User: What chemical problem does this site pose for a binder?

Expert: The target is an HTH hxlR-type domain-containing protein from Promicromonospora. Its site mixes nonpolar side chains with charged groups and exposed backbone, so a binder has to cover greasy surface without stranding polar atoms.

User: These are the sequences.

Target: MKRASGRSTCPVSFGLEAFGDRWSLLVVRDIVYFGKHTFNEFLASDEAISPSVLSARLDGLVGAGLVRRSPDPADGRRVRYDLTERGLGLIPVLVEVAEWGATHDPATGAPADWIALVRENKAEMVRRYTETVRRGGAVFVGEDSVVAQVAADPPGALRAPARALPAGSA

Starting 65-residue minibinder: MNMTPDQRKGYEAWQQAVATVTIERGELVSPRLLRLARRVLSLPALSDERIEAFRELWREIRRER

Backbone model:
């Protein structure tokens, strides 16, 4: 992806070229949080994006090297969209945008306890999100989801070191 | 609740996972955590009552850690 001609060298300006519209980060959200990968899955999101706008945004994300498209193994007539390694780098951005939005929207649907968990354990949660999505998983969907990981092993900014247990427990 | 359908599905998945893991730990967790986890699972999946029960469970898990 290259900086548009006539634009400044400001990195915030560069970021806005990739995801500064109303839709591109929502596609990233849908992959990361909800494990959506196909055009029809993205189209069904609650923001009700039109097919023509969605097509343009997906083409833009692919052209920027943030998303790759491949044939869907379940249905060869469908295209599957996944984040690239460069696209995975948007996960920290998504986390900060979600925290900001949840803080400043009094009518937010974001669960306050999840938002607080992520805020209080940001580096670890970004790592878990990134590794999970890299493997084809999602935050809220699937057996190896981030929520399943958190349920089994909560992140512990305040967690005491594990005490040794007697051998043979388990 | 102000949650979208996708937000509700995701939050319910978290509720289910936490309550299930808590129950599976059995005697390794307090009787209070077991009661709270059982209450979460006893309530309808899309109900405000289940969400409120889960918030209490999660707070108590954090207090006991």
């Amino acid at each position: 992806m290259k900086r548009a001609s006539g634009r400044s060298t400001c990195p915030v300006s560069f970021g806005l070229e990739a995801f500064g519209d109303r839709w591109s980060l929502l596609v990233v959200r849908d992959i990361v949080y909800f494990g959506k990968h196909t055009f029809n899955e993205f189209l069904a999101s609650d923001e009700a994006i039109s097919p023509s706008v969605l097509s343009a945004r997906l083409d833009g994300l692919v052209g920027a090297g943030l998303v790759r498209r491949s044939p869907d193994p379940a249905d060869g007539r469908r295209v599957r969209y996944d984040l690239t390694e460069r696209g995975l780098g948007l996960i920290p951005v998504l986390v900060e945008v979600a925290e900001w939005g949840a803080t400043h929207d009094p009518a937010t649907g974001a669960p306050a306890d999840w938002i607080a968990l992520v805020r209080e354990n940001k580096a670890e949660m970004v790592r878990r999100y990134t590794e999970t999505v890299r493997r084809g998983g999602a935050v809220f969907v699937g057996e190896d989801s981030v929520v399943a990981q958190v349920a089994a092993d909560p992140p512990g900014a305040l967690r005491a070191p594990a005490r040794a247990l007697p051998a043979g427990s388990a | 609740m102000n949650m979208t359908p996708d937000q509700r599905k995701g939050y319910e998945a978290w509720q289910q996972a936490v309550a299930t893991v808590t129950i599976e730990r059995g005697e390794l967790v307090s009787p209070r955590l077991l009661r709270l986890a059982r209450r979460v699972l006893s309530l309808p999946a899309l109900s405000d009552e289940r969400i409120e029960a889960f918030r209490e469970l999660w707070r108590e898990i954090r207090r006991e850690r």

How do they meet?

Expert: The binder's N-terminal loop and helix 1 run from target K36 and D46 past D113 to A152, while helix 3 lies against target L117, V150 and P154. All structures and binding changes here are computed, not measured. Every mutation is in the binder, and each candidate is compared with the current lead, initially the starting design.

User: What does W14L+A17I do?

Expert: It is predicted to bind far more weakly. In helix 1, W14 lies against target D113, W114 and V147, and A17 grazes target V147, A148 and A151. The candidate has no reliable modelled placement. Leucine may cover too little of the indole's footprint, but either mutation could contribute.

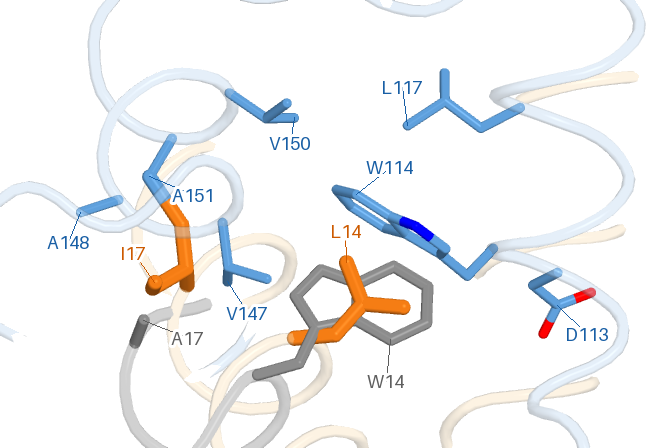
W14L+A17I near target D113, W114, V147 and A151, with old side chains gray, new ones orange and target residues blue. In every panel, a dashed line is a polar contact in that particular model; a bond that most other predictions lack is treated as absent in the text.

User: And G10P+R65K?

Expert: Predicted affinity is much lower. Originally G10 skims target F140 and the terminal R65 touches target P154; afterward the binding arrangement is uncertain. Proline within helix 1 removes a backbone hydrogen-bond donor and may distort the helix, though its effect is not isolated.

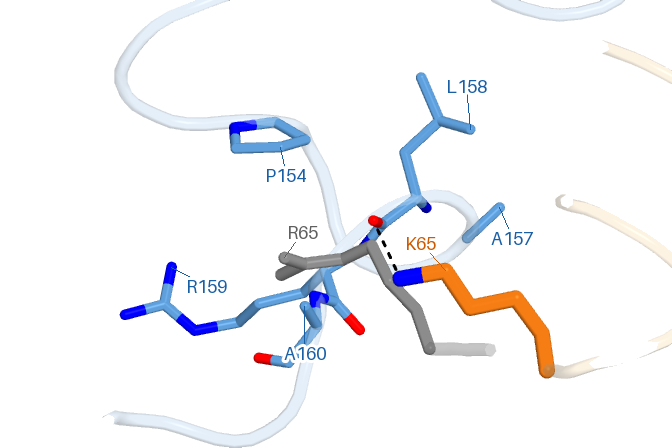
R65K with target P154, L158 and R159.

User: What about M3A+D6E?

Expert: The modelled interface deteriorates sharply. Position 3 still meets target G109, and E6 keeps the F34 contact and K36 salt bridge that D6 makes with the target. Elsewhere, binder F54 and R62 gain contacts, but Y11 loses its hydrogen bond and packing with target D113, which may matter more.

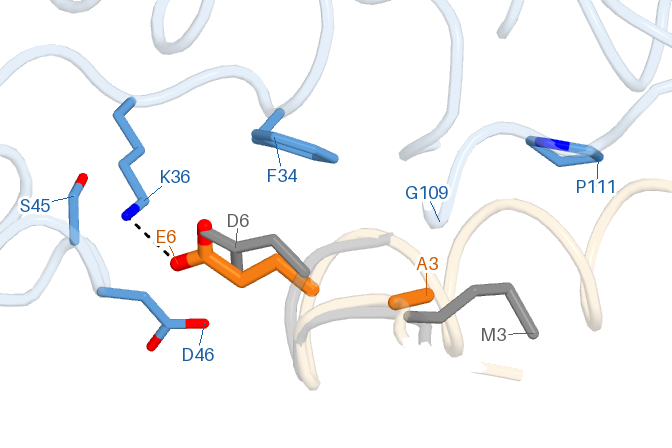
M3A+D6E with target F34, K36, D46 and G109.

User: How does Q7H+A13K fare?

Expert: The predicted effect is strongly negative. In helix 1, Q7 rests on target G109 and A13 brushes target F140 and V147. A ring or a long cation may fit poorly there, but no trustworthy complex emerges to tell which.

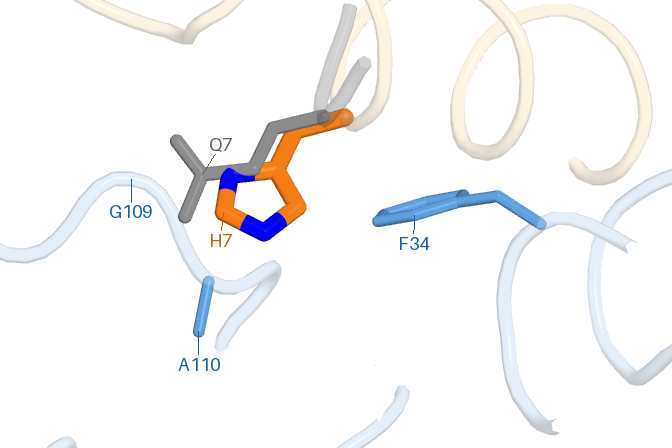
Q7H with target F34, G109 and A110.

User: What happens with Y11I?

Expert: It is predicted to be highly deleterious. This helix 1 tyrosine touches target P111 and D113 and hydrogen-bonds to the latter. Isoleucine, shorter and lacking a hydroxyl, keeps only P111. Binder N2 and Q7 also lose their hold on target A107 and G109, while W14 and W58 gain contacts. Tyrosine probably helps seat the binder's N-terminal end.

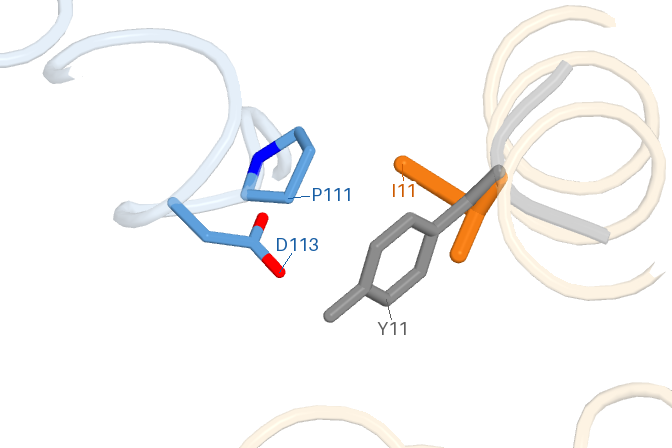
Y11I with target P111 and D113.

User: And Q7F+A17Y?

Expert: This candidate is predicted to bind much more weakly. Aromatic rings replace Q7, against target G109, and A17, near target V147, A148 and A151. They may crowd the helix 1 face, but the placement is too uncertain to confirm that.

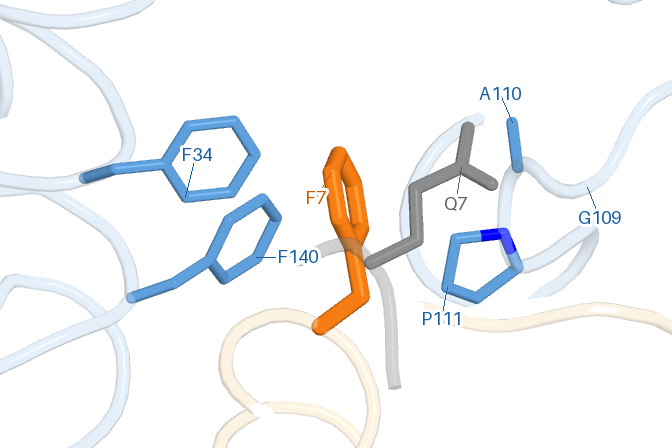
Q7F with target F34, G109, P111 and F140.

User: What does D6P do?

Expert: Predicted affinity is far lower, and no dependable complex is found. Early in helix 1, D6 touches target F34 and pairs with target K36, despite the nearby acids D30 and D46 on the target. Proline cannot make that salt bridge and restricts the backbone; either could explain the loss.

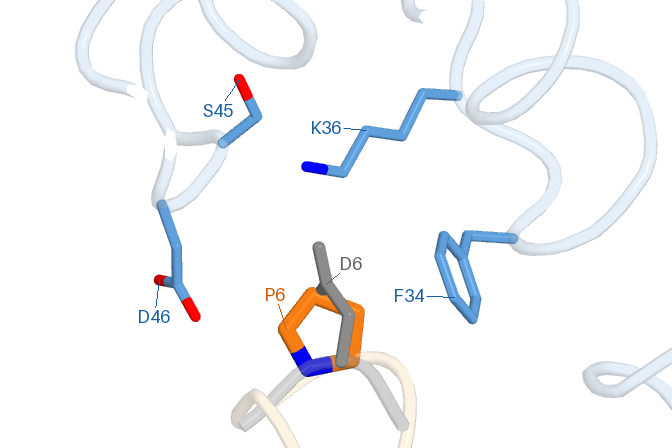
D6P with target F34, K36 and D46.

User: What about I61V?

Expert: The modelled interface improves, making this the current lead. I61 in helix 3 has no persistent target contact, and valine only grazes target P154. The smaller side chain might let the helix settle differently, but the contacts do not explain the gain.

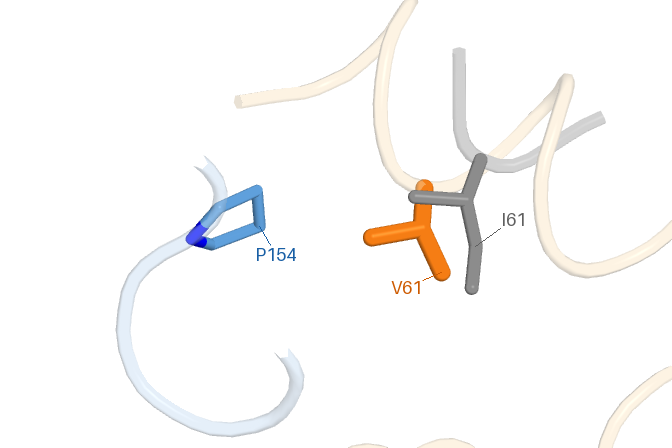
I61V with target P154.

User: How does P5R+R65K compare?

Expert: It is predicted to be neutral and is not carried forward. P5, opening helix 1, brushes target D46, whereas R5 hydrogen-bonds to it through backbone. K65 keeps arginine's packing and hydrogen bond with target P154. Lysine seems tolerable here, which points toward proline as the problem in G10P+R65K.

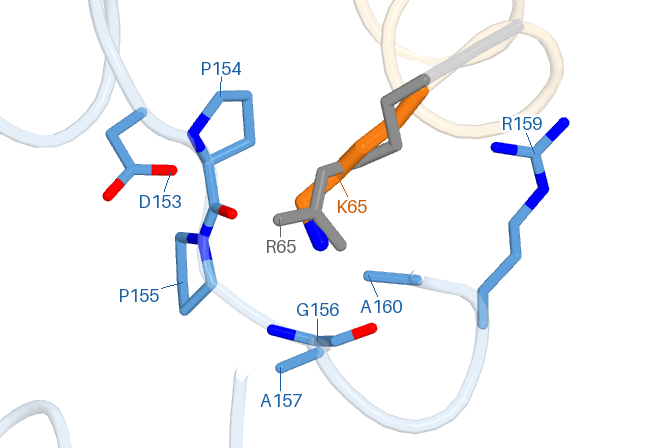
R65K with target D153, P154 and R159.

User: And M3L+W14F?

Expert: The predicted effect is very negative. L3 still touches target G109. F14 keeps target D113 and W114 but trades L117 and V147 for V150. Binder N2, Q7 and Y11 also lose contacts. The smaller ring may seat helix 1 differently, though M3L could share responsibility.

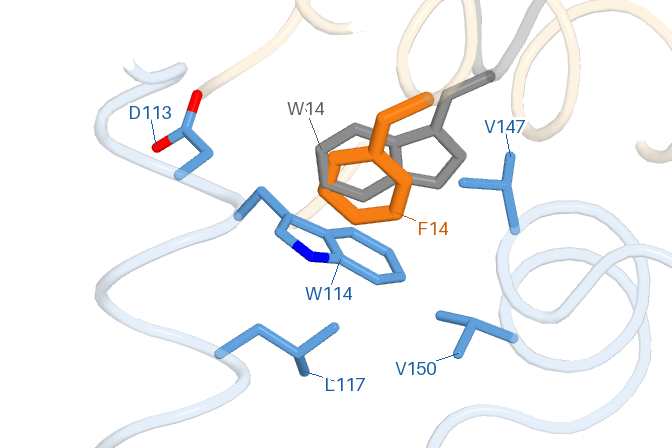
W14F with target D113, W114, L117, V147 and V150.

User: What comes of T4S+V21Y?

Expert: It is predicted to bind more weakly. In the N-terminal loop, S4 retains threonine's contact with target D46 and adds a hydrogen bond. In helix 1, Y21 keeps valine's contacts with target A151 and A152 and reaches L165 too. These additions leave the decline unexplained.

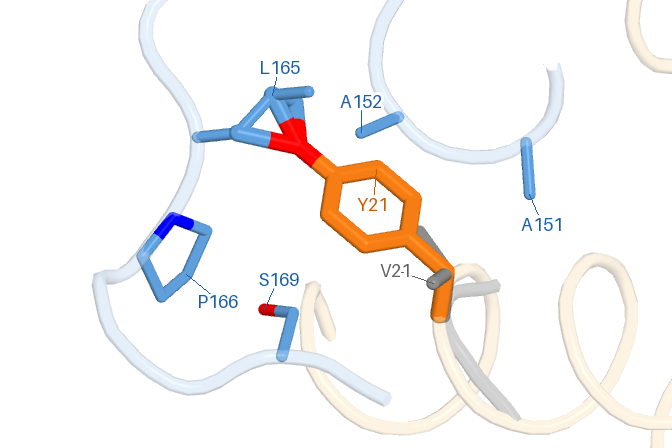
V21Y with target A151, A152 and L165.

User: What about A13N+L46M?

Expert: Predicted affinity is higher, and both mutations join the current lead. Where A13 only skims target F140 and V147, N13 hydrogen-bonds to the F140 backbone. Binder loop position 46 has no lasting target contact either way. An amide satisfying exposed backbone is a plausible cause, but it is not tested alone.

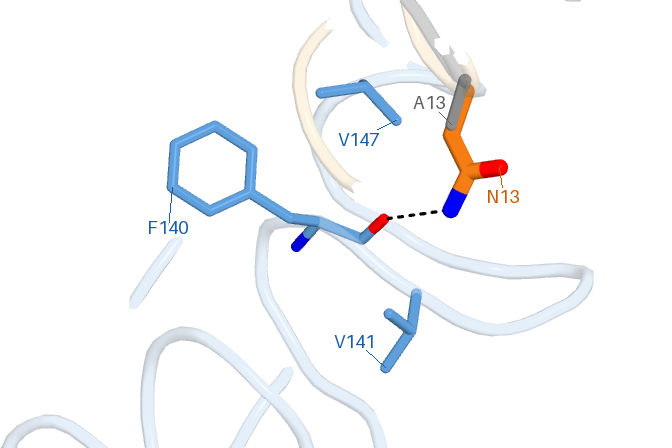
A13N with target F140, V141 and V147.

User: And G10A+S47T?

Expert: Predicted affinity is essentially unchanged, so the current lead stays. Alanine's methyl firms up glycine's faint contact with target F140, while binder loop position 47 stays clear of the target. Position 10 apparently has room for a small, helix-friendly side chain.

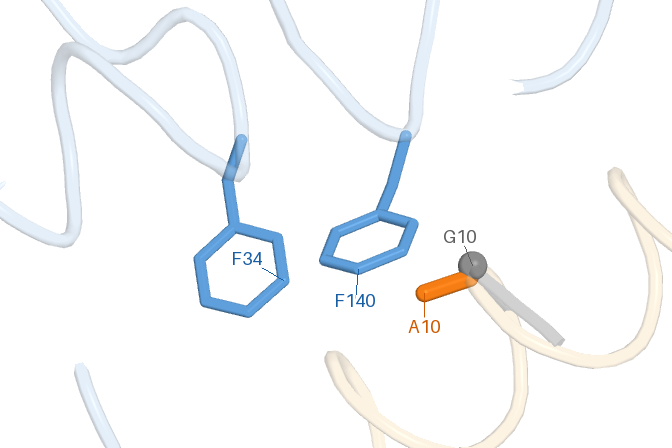
G10A with target F34 and F140.

User: What does W58E do?

Expert: The modelled interface deteriorates. From helix 3, W58 covers target L117, V150 and P154, whereas glutamate makes no sustained contact. That nonpolar patch presumably suits a broad ring better than a carboxylate, which is costly to remove from water.

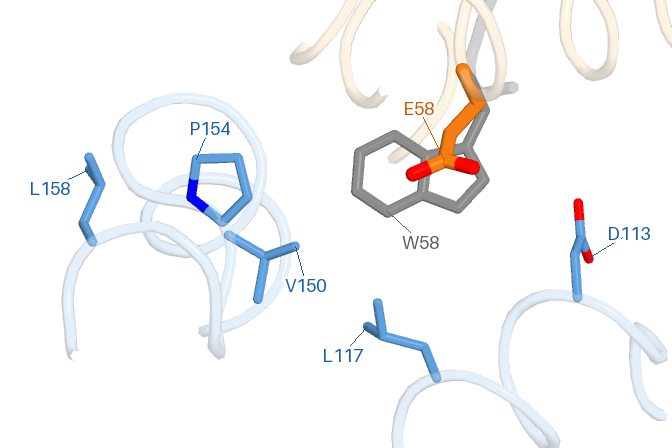
W58E with target L117, V150 and P154.

User: How about M3L+T4S?

Expert: The pair is predicted to be deleterious. L3 keeps target G109 and S4 adds a hydrogen bond to target D46, but binder Y11 loses its hydrogen bond and packing with target D113. Every candidate altering M3 weakens that contact, suggesting the loop influences how helix 1 sits, although M3 never changes alone.

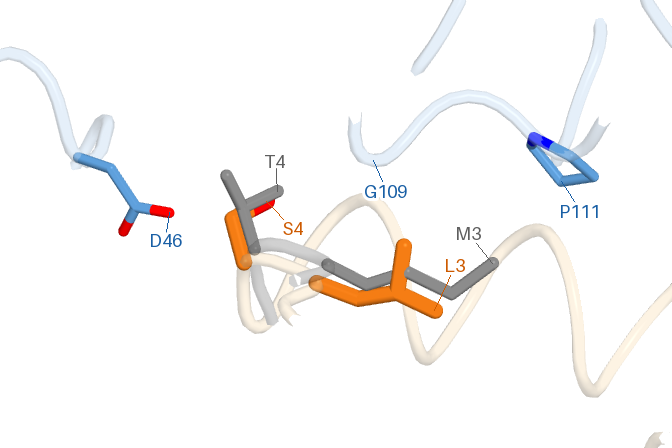
M3L+T4S with target D46, G109 and P111.

User: And Q16R+S47T?

Expert: The predicted effect is negligible, and neither is kept. Position 16 in helix 1 and loop position 47 make no regular target contact before or after. Binder K9 newly touches target V141, without evident benefit.

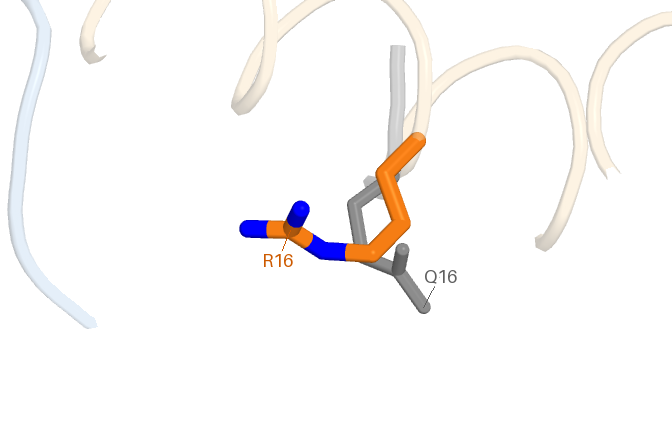
Q16R, with no target residue close enough to draw.

User: What happens with A17I+R62Q?

Expert: Predicted affinity is lower. I17 sits against target A148 and A151, which alanine only grazes. In helix 3, R62 touches target L158 in the current lead, and glutamine loses that contact. Either the lost contact or the added bulk at 17 could be responsible.

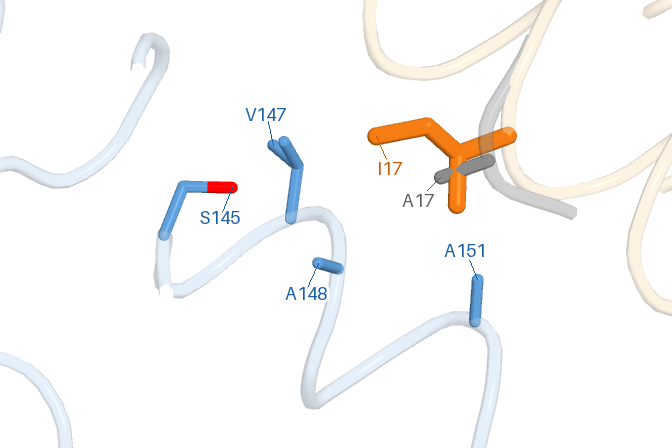
A17I with target V147, A148 and A151.

User: What about N13L+R65Y?

Expert: It is predicted to bind more weakly. L13 exchanges the hydrogen bond to target F140's backbone for nonpolar contact with target V141 and V147. Y65 still touches target P154 but loses the backbone-mediated hydrogen bond to target R159. Either polar loss may outweigh the new packing.

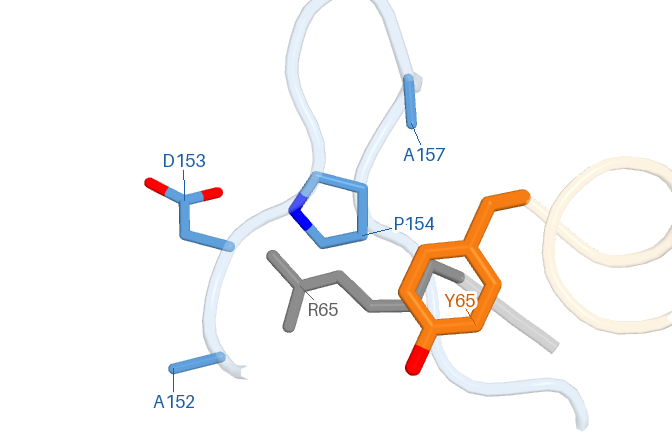
R65Y with target A152, D153 and P154.

User: And L41M+R62L?

Expert: This candidate is predicted to bind more tightly and becomes the current lead. Position 41 in helix 2 has no stable target contact with either residue. L62 keeps the contact with target L158, which glutamine loses. Leucine may provide that nonpolar contact without bringing a charge along, though L41M could also contribute.

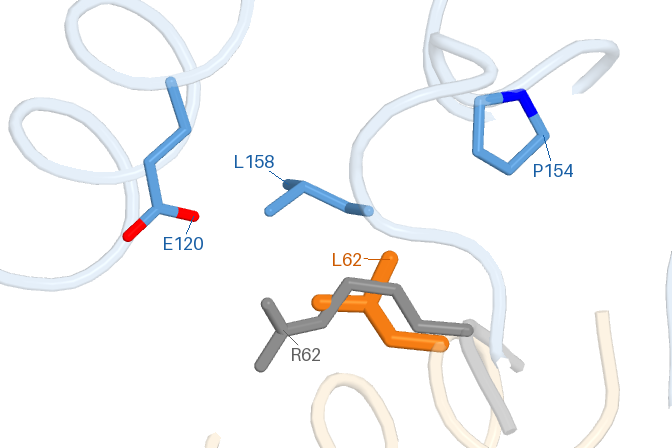
R62L with target E120, P154 and L158.

User: Which design is best overall?

Expert: That one, carrying A13N+L41M+L46M+I61V+R62L. Its modelled interface is confident, and it is predicted to bind far more tightly than the starting design.

Final sequence: MNMTPDQRKGYENWQQAVATVTIERGELVSPRLLRLARRVMSLPAMSDERIEAFRELWREVLRER

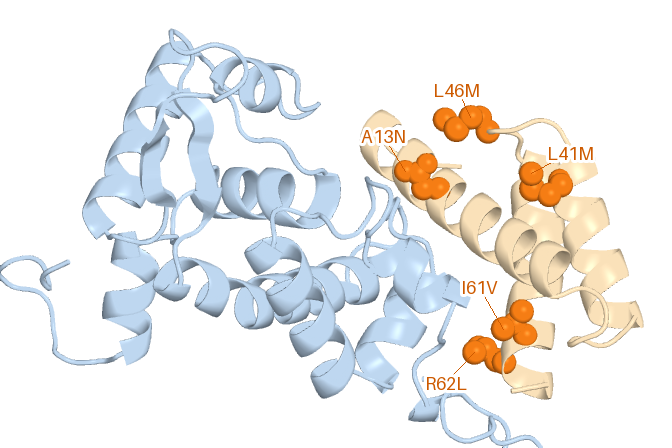
The whole final complex, with the target pale blue, the binder pale orange and side chains that differ from the start as orange spheres.

User: What does this target want from a binder?

Expert: The predictions favor large aromatics on the nonpolar patches and polar groups with specific partners. The clearest cases, from single mutations, are binder Y11 against target P111 and D113, W58 over target L117, V150 and P154, and D6 beside target K36, along with valine over isoleucine at 61.

Paired mutations suggest keeping binder W14 against target W114 and V147, an amide at 13 for the target F140 backbone, and leucine at 62 against target L158. Binder M3, T4, Q7, V18, V21, R25 and R65 complete the interface.

The predictions argue against proline at binder positions 6 and 10, a carboxylate at 58 and, less certainly, smaller side chains at 14, rings at 7 or extra bulk at 17 and 21. They also disfavor N-terminal mutations that pull binder Y11 away from target D113, even when a new hydrogen bond appears nearby.